Engineer: The target is an HPr family phosphocarrier protein from Nocardioides, and the binder is a nanobody. Both are numbered sequentially along the chain, not by an antibody scheme.
Target sequence: MTPKRSALGEPEPEPDEPGPSDQGGSASPTHASVTLTLINPTGLHARPAAQLATALGQLDAEVVVAANGRTADGASSLELLTLGTEQGSEITVSASGPDAQRAVDTARTLVEDGFGELEQDQPAT
Starting nanobody: QVQLQESGGGLVQPGGSLRLSCAASGDIDGILAVGWYRQAPGHQRELVAVKLAGFSADYTESVKGRFTISRDNARKMVYLQMNSLKPEDTAVYYCNAEKVVYSGGRNTLVDYWGQGTQVTVSS

The predicted pose of the binder on its target:
Amino acid sequence: MTPKRSALGEPEPEPDEPGPSDQGGSASPTHASVTLTLINPTGLHARPAAQLATALGQLDAEVVVAANGRTADGASSLELLTLGTEQGSEITVSASGPDAQRAVDTARTLVEDGFGELEQDQPAT
Amino acid sequence: QVQLQESGGGLVQPGGSLRLSCAASGDIDGILAVGWYRQAPGHQRELVAVKLAGFSADYTESVKGRFTISRDNARKMVYLQMNSLKPEDTAVYYCNAEKVVYSGGRNTLVDYWGQGTQVTVSS
């Protein structure tokens, strides 16, 4: 469809997502967010919190993590511990900067991997 | 619920300045980020500036050094100071607030938008 020709005057309004993720190719977004559910037994306890904070702290992005009505700097394992999450808790990751999308993708990957706390199917012999 | 109302748009000559305002009302607890977006005719809406709670502001590359987002917490206002305006800055500018609502053990991410204010930089 040709751009924004309103036969009846309706460009698509945004429902409740932030700006379009269509970056026209290679332009990096400066903001990204996602809500994830923790699947690992300990949630963001000491080791998972350290894993997340270390991974996010290496990126060129600022990250806020929200859970249980609290917020934390995603690059601070100590602040992440204050969220009080457990298995099944929802966290929202909101990031800005050149690596904002990478920050969200990193958090998603770590959460989906259960921070390495999920049962292994290859026991040591 | 949060309600956002922008103001301060208008016509300006290239090289001029404008200051956009965004007044927030309602329950503003849980806001993670505030920002400004813009949409020009024939283009998709793009992020201009964002400020995460607890962090410095960040800007899309085309406006760095020219635009500044700021807050006045006493008045619950967010501003966008736009200097050295160019014709390509012509767009409708939208204020955005990203809020997390924690209820019933769930995190619900909600974006609130103003109605937009037109900025036109005539050449």
């Amino acid at each position: 469809m040709t751009p924004k020709r309103s036969a009846l005057g309706e460009p698509e309004p945004e429902p409740d997502e932030p700006g379009p993720s269509d970056q026209g190719g290679s332009a990096s977004p400066t903001h990204a967010s996602v809500t994830l559910t923790l699947i690992n037994p300990t949630g963001l306890h000491a080791r998972p919190a350290a894993q997340l904070a270390t991974a996010l702290g290496q990126l060129d992005a600022e990250v806020v993590v929200a859970a249980n009505g609290r917020t934390a700097d995603g690059a601070s394992s100590l602040e992440l511990l204050t969220l009080g999450t457990e298995q099944g808790s929802e966290i929202t990751v909101s990031a800005s900067g050149p690596d904002a999308q990478r920050a969200v993708d990193t958090a998603r990957t770590l959460v989906e991997d259960g921070f390495g706390e999920l049962e292994q199917d290859q026991p040591a012999t | 619920q949060v309600q956002l109302q922008e103001s301060g748009g208008g016509l300006v000559q290239p090289g001029g300045s404008l200051r956009l305002s965004c007044a927030a009302s309602g329950d503003i607890d849980g806001i993670l980020a505030v920002g400004w977006y813009r949409q020009a005719p024939g283009h998709q809406r793009e992020l201009v500036a964002v400020k995460l709670a607890g962090f410095s502001a960040d800007y899309t590359e085309s406006v760095k050094g020219r635009f500044t987002i700021s807050r006045d917490n006493a008045r619950k206002m967010v501003y966008l100071q736009m200097n050295s305006l160019k014709p390509e800055d012509t767009a409708v500018y939208y204020c955005n607030a990203e809020k997390v609502v924690y209820s019933g053990g769930r995190n619900t991410l909600v974006d609130y938008w103003g109605q937009g204010t037109q900025v036109t930089v005539s050449s």
How does the starting design sit?

Analyst: Every structure and binding change discussed here is a computational prediction; none is an observation. In the model, the nanobody lies across target strands that include Thr30–Thr37, Glu62–Ala67 and Glu90–Ser96. From CDR2, binder Leu52 and Phe55 cover target Val63 and Val64, with Leu52 also reaching Ser94, Ala95 and Ser96. Binder Asp58 hydrogen-bonds to the backbone of target Gly97. From CDR3, binder Glu98 hydrogen-bonds to target His31, Ser33 and Ser94, Arg106 forms a salt bridge with target Glu90, and Asn107 bonds to target Ala66, Glu90 and Thr92. Binder Tyr102 lies against target Asn68 and Gly69, while Leu32 in CDR1 touches target Ala66.

Engineer: Start in CDR3. Does Val100Asp help or hurt?

Analyst: It hurts, with a large predicted loss, so the parent sequence stays. Binder Val100 makes only light contact with target Ala66 and Thr92. With Asp there, the model no longer settles on a way for the nanobody to dock. A likely reason is that the change puts a negative charge where a small, greasy side chain sat beside an alanine.

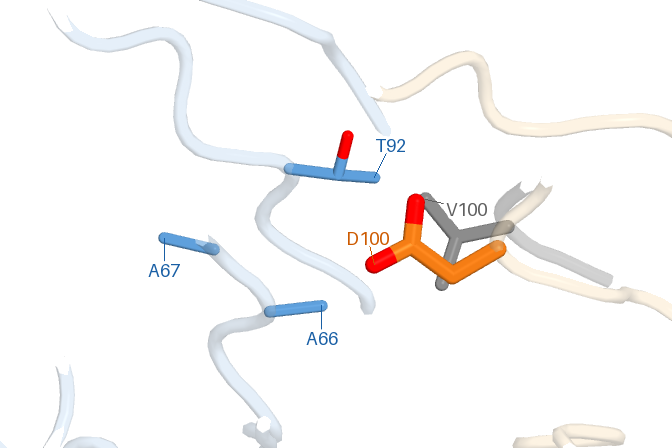
Close-up of Val100Asp laid onto the earlier design's pose, with the old side chain gray, the new one orange, and target Ala66, Ala67 and Thr92 blue. Each close-up shows one of several predicted models, with close polar atoms joined by dashes; the description keeps to bonds found in a majority of the models.

Engineer: Next, a double mutant. Do Tyr102Gln and Asn107Leu together reduce the binder's affinity for the target?

Analyst: Yes, the predicted reduction is large, and neither change is kept. In the parent sequence, Tyr102 packs against target Asn68 and Gly69 and hydrogen-bonds to Asn68. Asn107 bonds to the backbone of target Ala66 and to Thr92, and its own backbone bonds to Glu90. The double mutant has no reliable docked arrangement. Gln lacks an aromatic ring and Leu cannot hydrogen-bond through its side chain, so either loss could matter; the pair doesn't show which does.

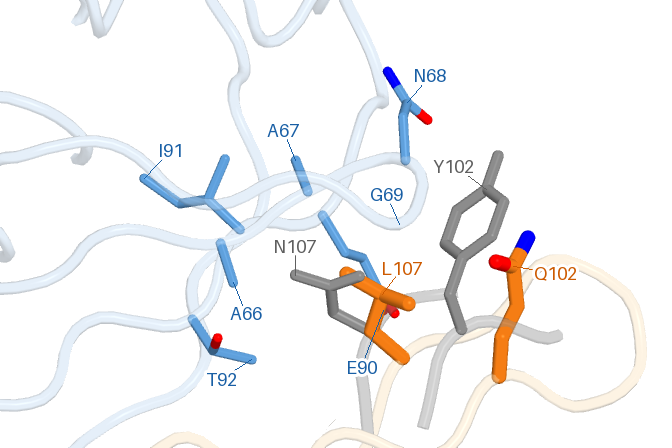
Close-up of Tyr102Gln and Asn107Leu, with target Ala66, Ala67, Asn68, Gly69, Glu90, Ile91 and Thr92.

Engineer: Is the effect of Arg106Ile on affinity positive, negative, or null?

Analyst: Negative, and strongly so by prediction; Arg106 remains. This CDR3 arginine packs along target Glu90 and pairs with its charge. Ile can offer bulk but no positive charge, which probably leaves Glu90 without its partner. The model finds no dependable placement for this mutant.

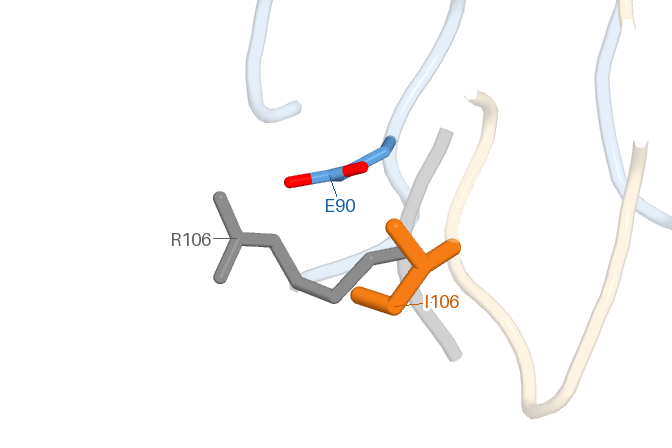
Close-up of Arg106Ile beside target Glu90.

Engineer: If you have time, could you check for me whether Leu109Ile gives the target a stronger partner than the parent sequence?

Analyst: No, a much weaker one is predicted, and Leu109 stays. It sits late in CDR3 and packs on target Thr92. Ile is just as greasy and the same size, differing only in where it branches, yet the docking becomes uncertain. The contacts don't explain so large a drop.

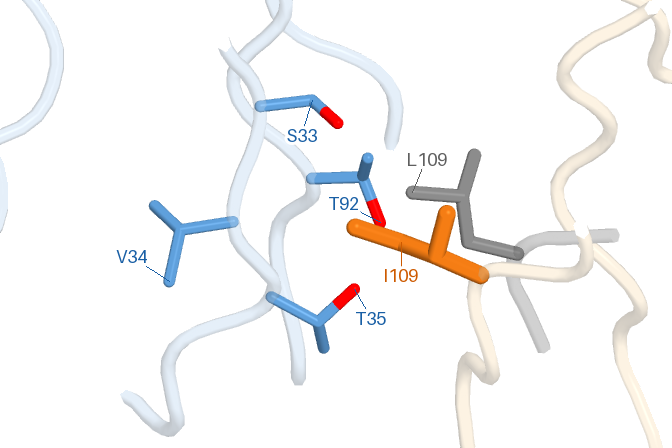
Close-up of Leu109Ile, with target Ser33, Val34, Thr35 and Thr92.

Engineer: True or false: compared with the parent sequence, Leu52Phe changes binding to the target very little.

Analyst: False; predicted binding deteriorates badly, and the parent sequence is unchanged. Leu52 in CDR2 touches target Val63, Val64, Ser94, Ala95 and Ser96. Phe is also hydrophobic, but larger and flat, so it may not fit a space that Leu already fills. The modelled complex loses its defined arrangement.

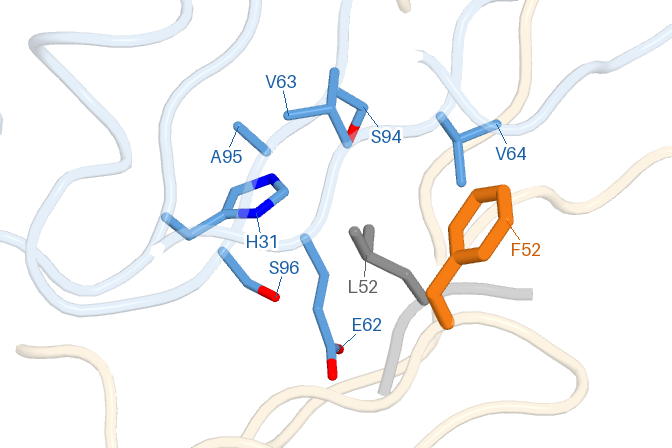
Close-up of Leu52Phe laid onto the earlier design's pose, with target His31, Glu62, Val63, Val64, Ser94, Ala95 and Ser96.

Engineer: Describe the binding consequence of Leu32Trp.

Analyst: Decline, and a steep one in the predictions, so Leu32 is retained. This CDR1 side chain rests on target Ala66. Trp is far bulkier, and crowding is a plausible cause, though without a trustworthy pose for the mutant it can't be seen directly.

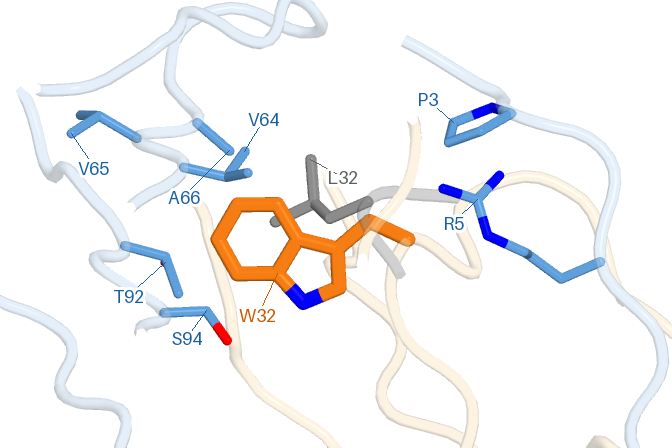
Close-up of Leu32Trp, with target Pro3, Arg5, Val64, Val65, Ala66, Thr92 and Ser94.

Engineer: Does Glu98Ser help or hurt?

Analyst: It hurts, again by a large predicted margin, and Glu98 stays. In the parent sequence this CDR3 glutamate hydrogen-bonds to target His31, Ser33 and Ser94. Ser is polar but shorter and uncharged, so it probably cannot serve all three. The model loses track of how the mutant docks.

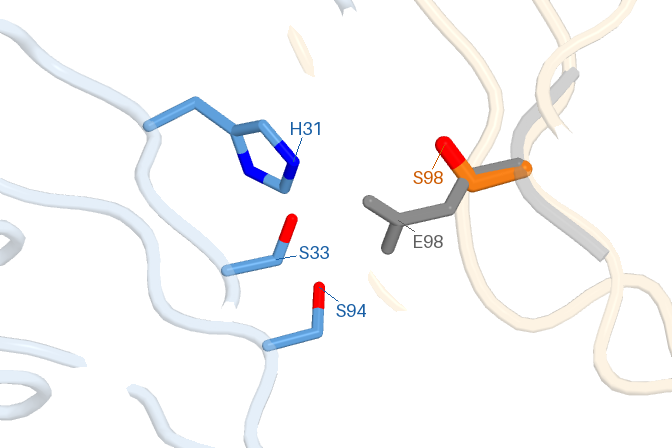
Close-up of Glu98Ser laid onto the earlier design's pose, with target His31, Ser33 and Ser94.

Engineer: Back to CDR1. Does Gly30Asn reduce the binder's affinity for the target?

Analyst: No, it is predicted to raise it, and Gly30Asn joins the parent sequence. Gly30 has no lasting contact with the target, and Asn30 only grazes target Gly69. The nanobody also shifts: Leu32 now reaches target Thr92 and Tyr102 reaches Ala67, while Tyr102 gives up its hydrogen bond to Asn68. The gain may come from this resettling more than from Asn30 itself.

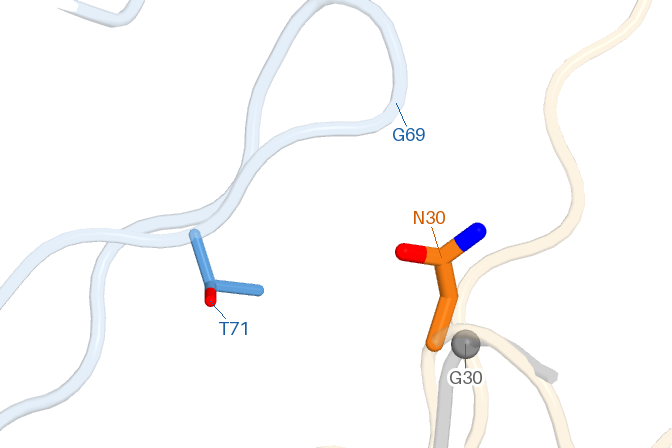
Close-up of Gly30Asn, with target Gly69 and Thr71.

Engineer: With Asn30 in place, is the effect of Asp58Asn on affinity positive, negative, or null?

Analyst: Positive by prediction, and it is carried forward. After the previous shift, Asp58 at the end of CDR2 has only slight contact with target Ser96 and Gly97. Asn58 packs on both and hydrogen-bonds to Ser96. The pose moves again, and Leu32 loses Thr92. Asn is about the size of Asp but neutral, which may suit a spot with acidic Glu62 nearby.

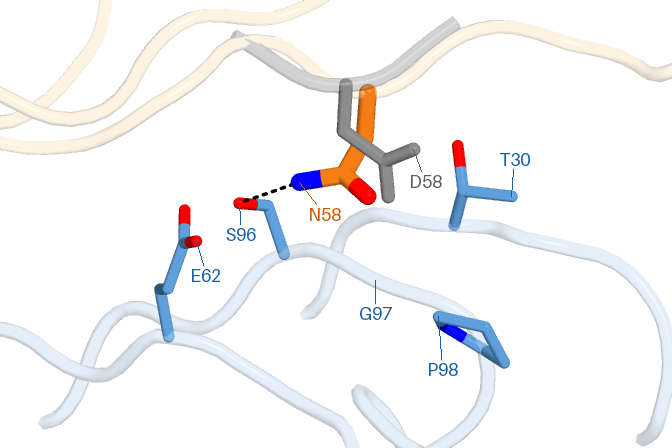
Close-up of Asp58Asn, with target Thr30, Glu62, Ser96, Gly97 and Pro98.

Engineer: If you have time, could you check for me whether Asn58Asp combined with Tyr102Pro gives the target a stronger partner than the parent sequence?

Analyst: No, a far weaker one is predicted, and both changes are dropped. The first simply restores Asp58, giving up the bond to target Ser96. The second replaces the tyrosine that lies on target Asn68 and Gly69. Asp58 alone would recreate the previous parent sequence, which docks clearly in the model, so the collapse points to Pro102, which has no aromatic ring or hydroxyl.

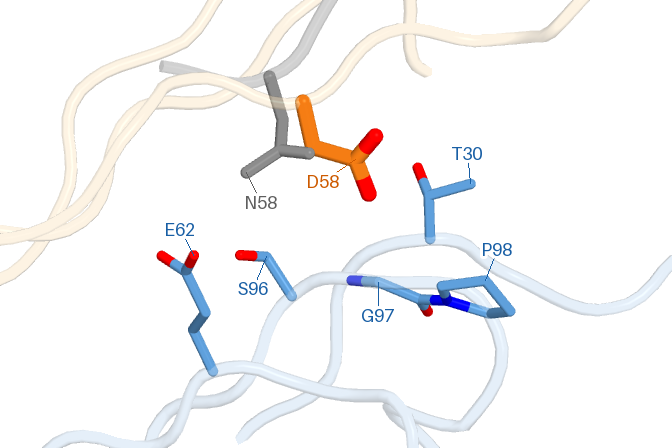
Close-up of Asn58Asp from the double mutant with Tyr102Pro, with target Thr30, Glu62, Ser96, Gly97 and Pro98.

Engineer: True or false: compared with the parent sequence, Ala53Val changes binding to the target very little.

Analyst: False; predicted binding improves, and Val53 is kept. Ala53 in CDR2 just reaches target Val64, whereas Val53 packs against it, probably because it adds a little hydrophobic bulk. The pose shifts too. Asn58 gains a hydrogen bond to target Glu62 but loses its packing on Gly97, Tyr102 gains one to the backbone of Ala67, and the backbone of binder Ser56 loses one to Glu62.

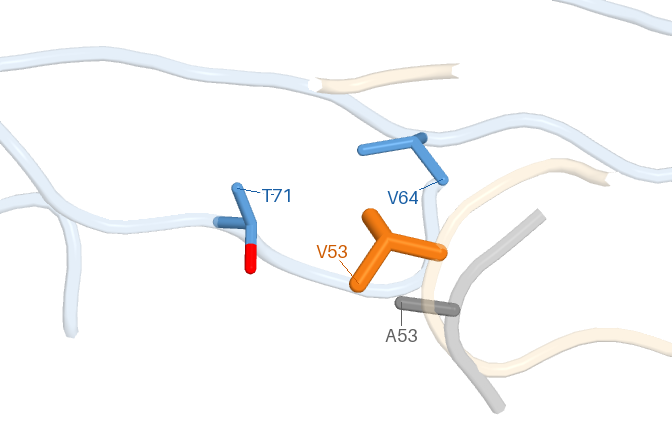
Close-up of Ala53Val, with target Val64 and Thr71.

Engineer: Describe the binding consequence of Leu52Val.

Analyst: Decline, by prediction, so Leu52 stays. It now spans target Glu62, Val64, Ser94, Ala95 and Ser96; Val52 keeps only Val64 and Ser96. The shorter side chain likely covers too little. As the pose adjusts, Val53 also loses Val64, Asn58 loses its bond to Glu62, and Val100 loses Thr92.

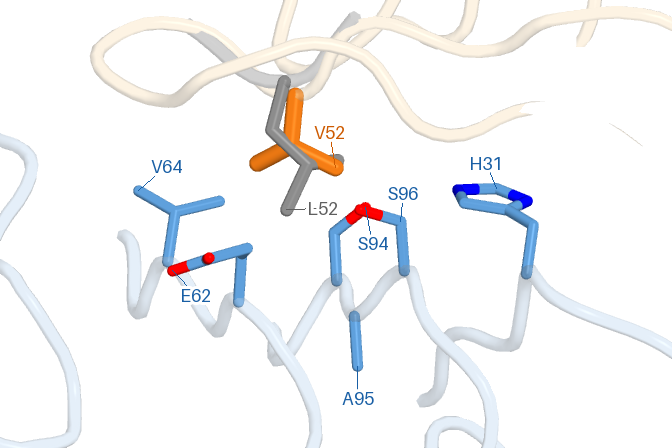
Close-up of Leu52Val with the old binder laid onto the new pose, and target His31, Glu62, Val64, Ser94, Ala95 and Ser96.

Engineer: Do Ser56Arg and Arg106His, made together, help or hurt?

Analyst: They hurt, according to the predictions, and neither is adopted. Arg56 gains a salt bridge with target Glu62, which Ser56 only brushes. His106 still packs on target Glu90 and hydrogen-bonds to it, but the salt bridge there is gone. Tyr102 also loses its bond to the backbone of Ala67, while framework Asn73 picks up target Leu8. One charge pairing is gained and another lost, and the pair can't show which change costs more.

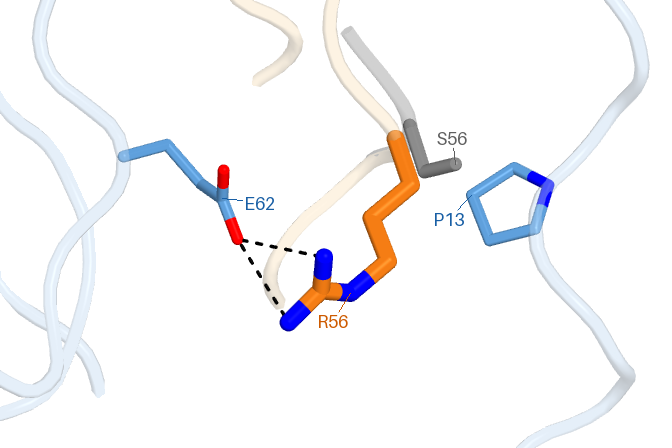
Close-up of Ser56Arg from the double mutant with Arg106His, with the old binder laid onto the new pose and target Pro13 and Glu62.

Engineer: Do Phe55Leu and Leu109Ile together reduce the binder's affinity for the target?

Analyst: No, they are predicted to raise it, and both enter the parent sequence. Leu55 keeps every contact Phe55 has, with target Glu62, Val63, Val64 and Asp73. Ile109 holds Ser33 and Thr92 and adds Val34. Nearby, Val53 trades Val64 for Thr71, and Asn58 trades its Glu62 bond for packing on Gly97. Ile109 alone did badly in the starting design, so its effect seems to depend on the surrounding sequence; the credit can't be divided.

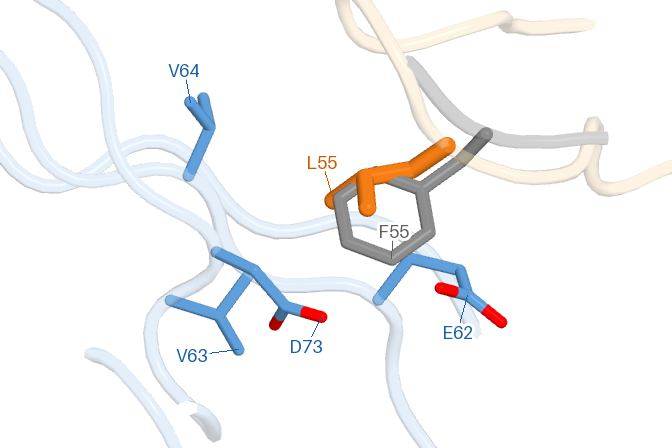
Close-up of Phe55Leu from the double mutant with Leu109Ile, with target Glu62, Val63, Val64 and Asp73.

Engineer: Is the effect of Asn107Arg on affinity positive, negative, or null?

Analyst: Negative, with a large predicted loss, and Asn107 stays. Its side chain now hydrogen-bonds to target Thr92 and the backbone of Glu90, while its own backbone bonds to Thr35 and Glu90. Arg is polar too, but much longer and charged, so it probably doesn't fit this tightly used position. No convincing docked pose emerges.

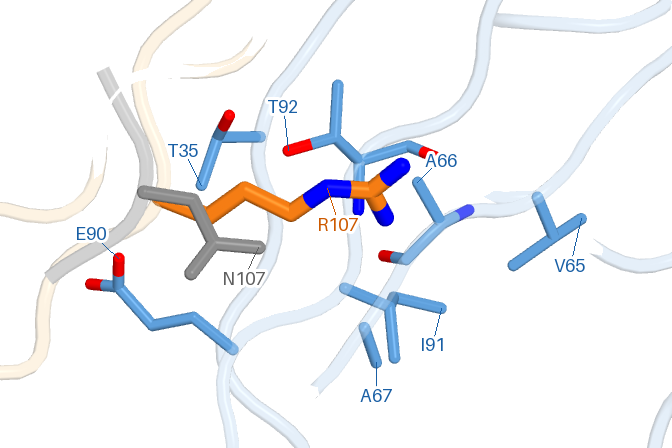
Close-up of Asn107Arg laid onto the earlier design's pose, with target Thr35, Val65, Ala66, Ala67, Glu90, Ile91 and Thr92.

Engineer: If you have time, could you check for me whether Asn107Leu, alone this time, gives the target a stronger partner than the parent sequence?

Analyst: No, a weaker one is predicted, so Asn107 remains. Leu107 still packs on target Thr35 and Glu90 and keeps a backbone bond to Glu90. It loses the side-chain bonds to Thr92 and the Glu90 backbone, as expected for a nonpolar residue, and the backbone bond to Thr35. Tyr102 lets go of Ala67. New contacts from Leu32 and Val100 to Thr92 don't make up for this.

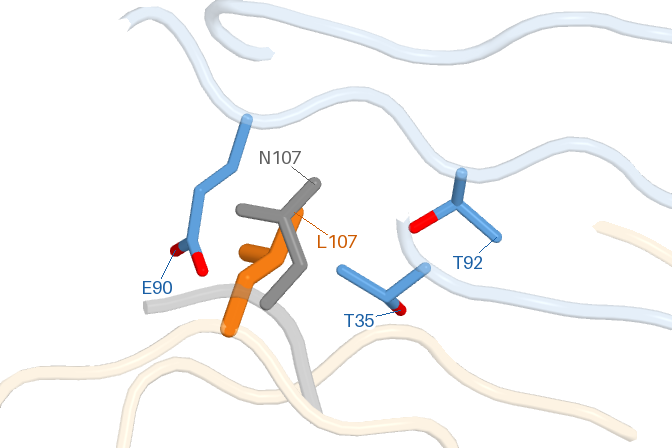
Close-up of Asn107Leu with the old binder laid onto the new pose, and target Thr35, Glu90 and Thr92.

Engineer: True or false: compared with the parent sequence, Leu52Ile changes binding to the target very little.

Analyst: False; predicted binding deteriorates, and Leu52 is kept. Ile52 holds target Val64, Ala95 and Ser96 but loses Glu62, Val63 and Ser94. Ile matches Leu in size and greasiness, so its different branching is the likely cause. Ser56 gains contact with Glu62, without rescuing the mutant.

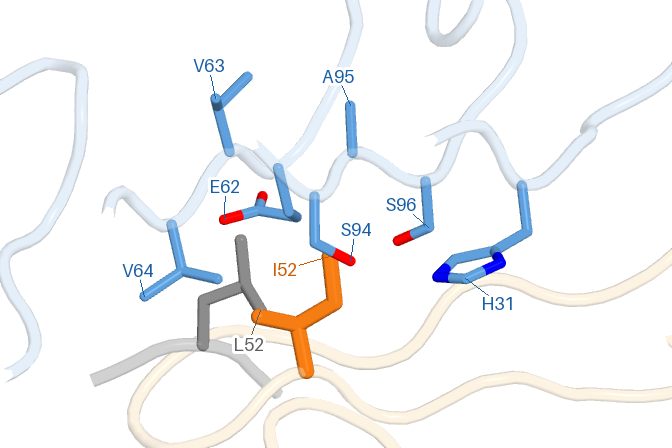
Close-up of Leu52Ile, with target His31, Glu62, Val63, Val64, Ser94, Ala95 and Ser96.

Engineer: Which sequence is best overall?

Analyst: The one carrying Gly30Asn, Ala53Val, Phe55Leu, Asp58Asn and Leu109Ile, which is predicted to bind far better than the starting design.
Final nanobody: QVQLQESGGGLVQPGGSLRLSCAASGDIDNILAVGWYRQAPGHQRELVAVKLVGLSANYTESVKGRFTISRDNARKMVYLQMNSLKPEDTAVYYCNAEKVVYSGGRNTIVDYWGQGTQVTVSS

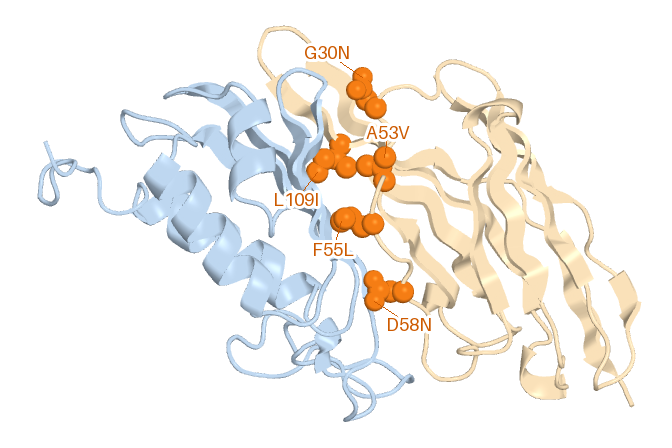
The whole final complex, with the target pale blue, the nanobody pale orange, and the side chains that differ from the start shown as orange spheres.

Engineer: What does this target want from a binder?

Analyst: The predictions favor a greasy CDR2 centred on Leu52, facing target Val63, Val64 and Ala95. Phe, Val and Ile all do worse there, so both size and shape seem to count. Val53 adds useful bulk, and Leu55 is compatible with the best design, though its own share is unresolved. At 58, neutral Asn is favored over Asp.

CDR3 supplies the polar grip. Keep Glu98 for target His31, Ser33 and Ser94, and Arg106 for Glu90. Keep Asn107 as well, since neither Leu nor Arg replaces it. Tyr102 looks valuable beside target Ala67, Asn68 and Gly69, though its replacements were only tried alongside other changes. Ile109 is favored only in the later sequence, together with Leu55.

Avoid a negative charge at 100 and a bulky Trp at 32. Asn30 is favored too, even though its direct contact is slight.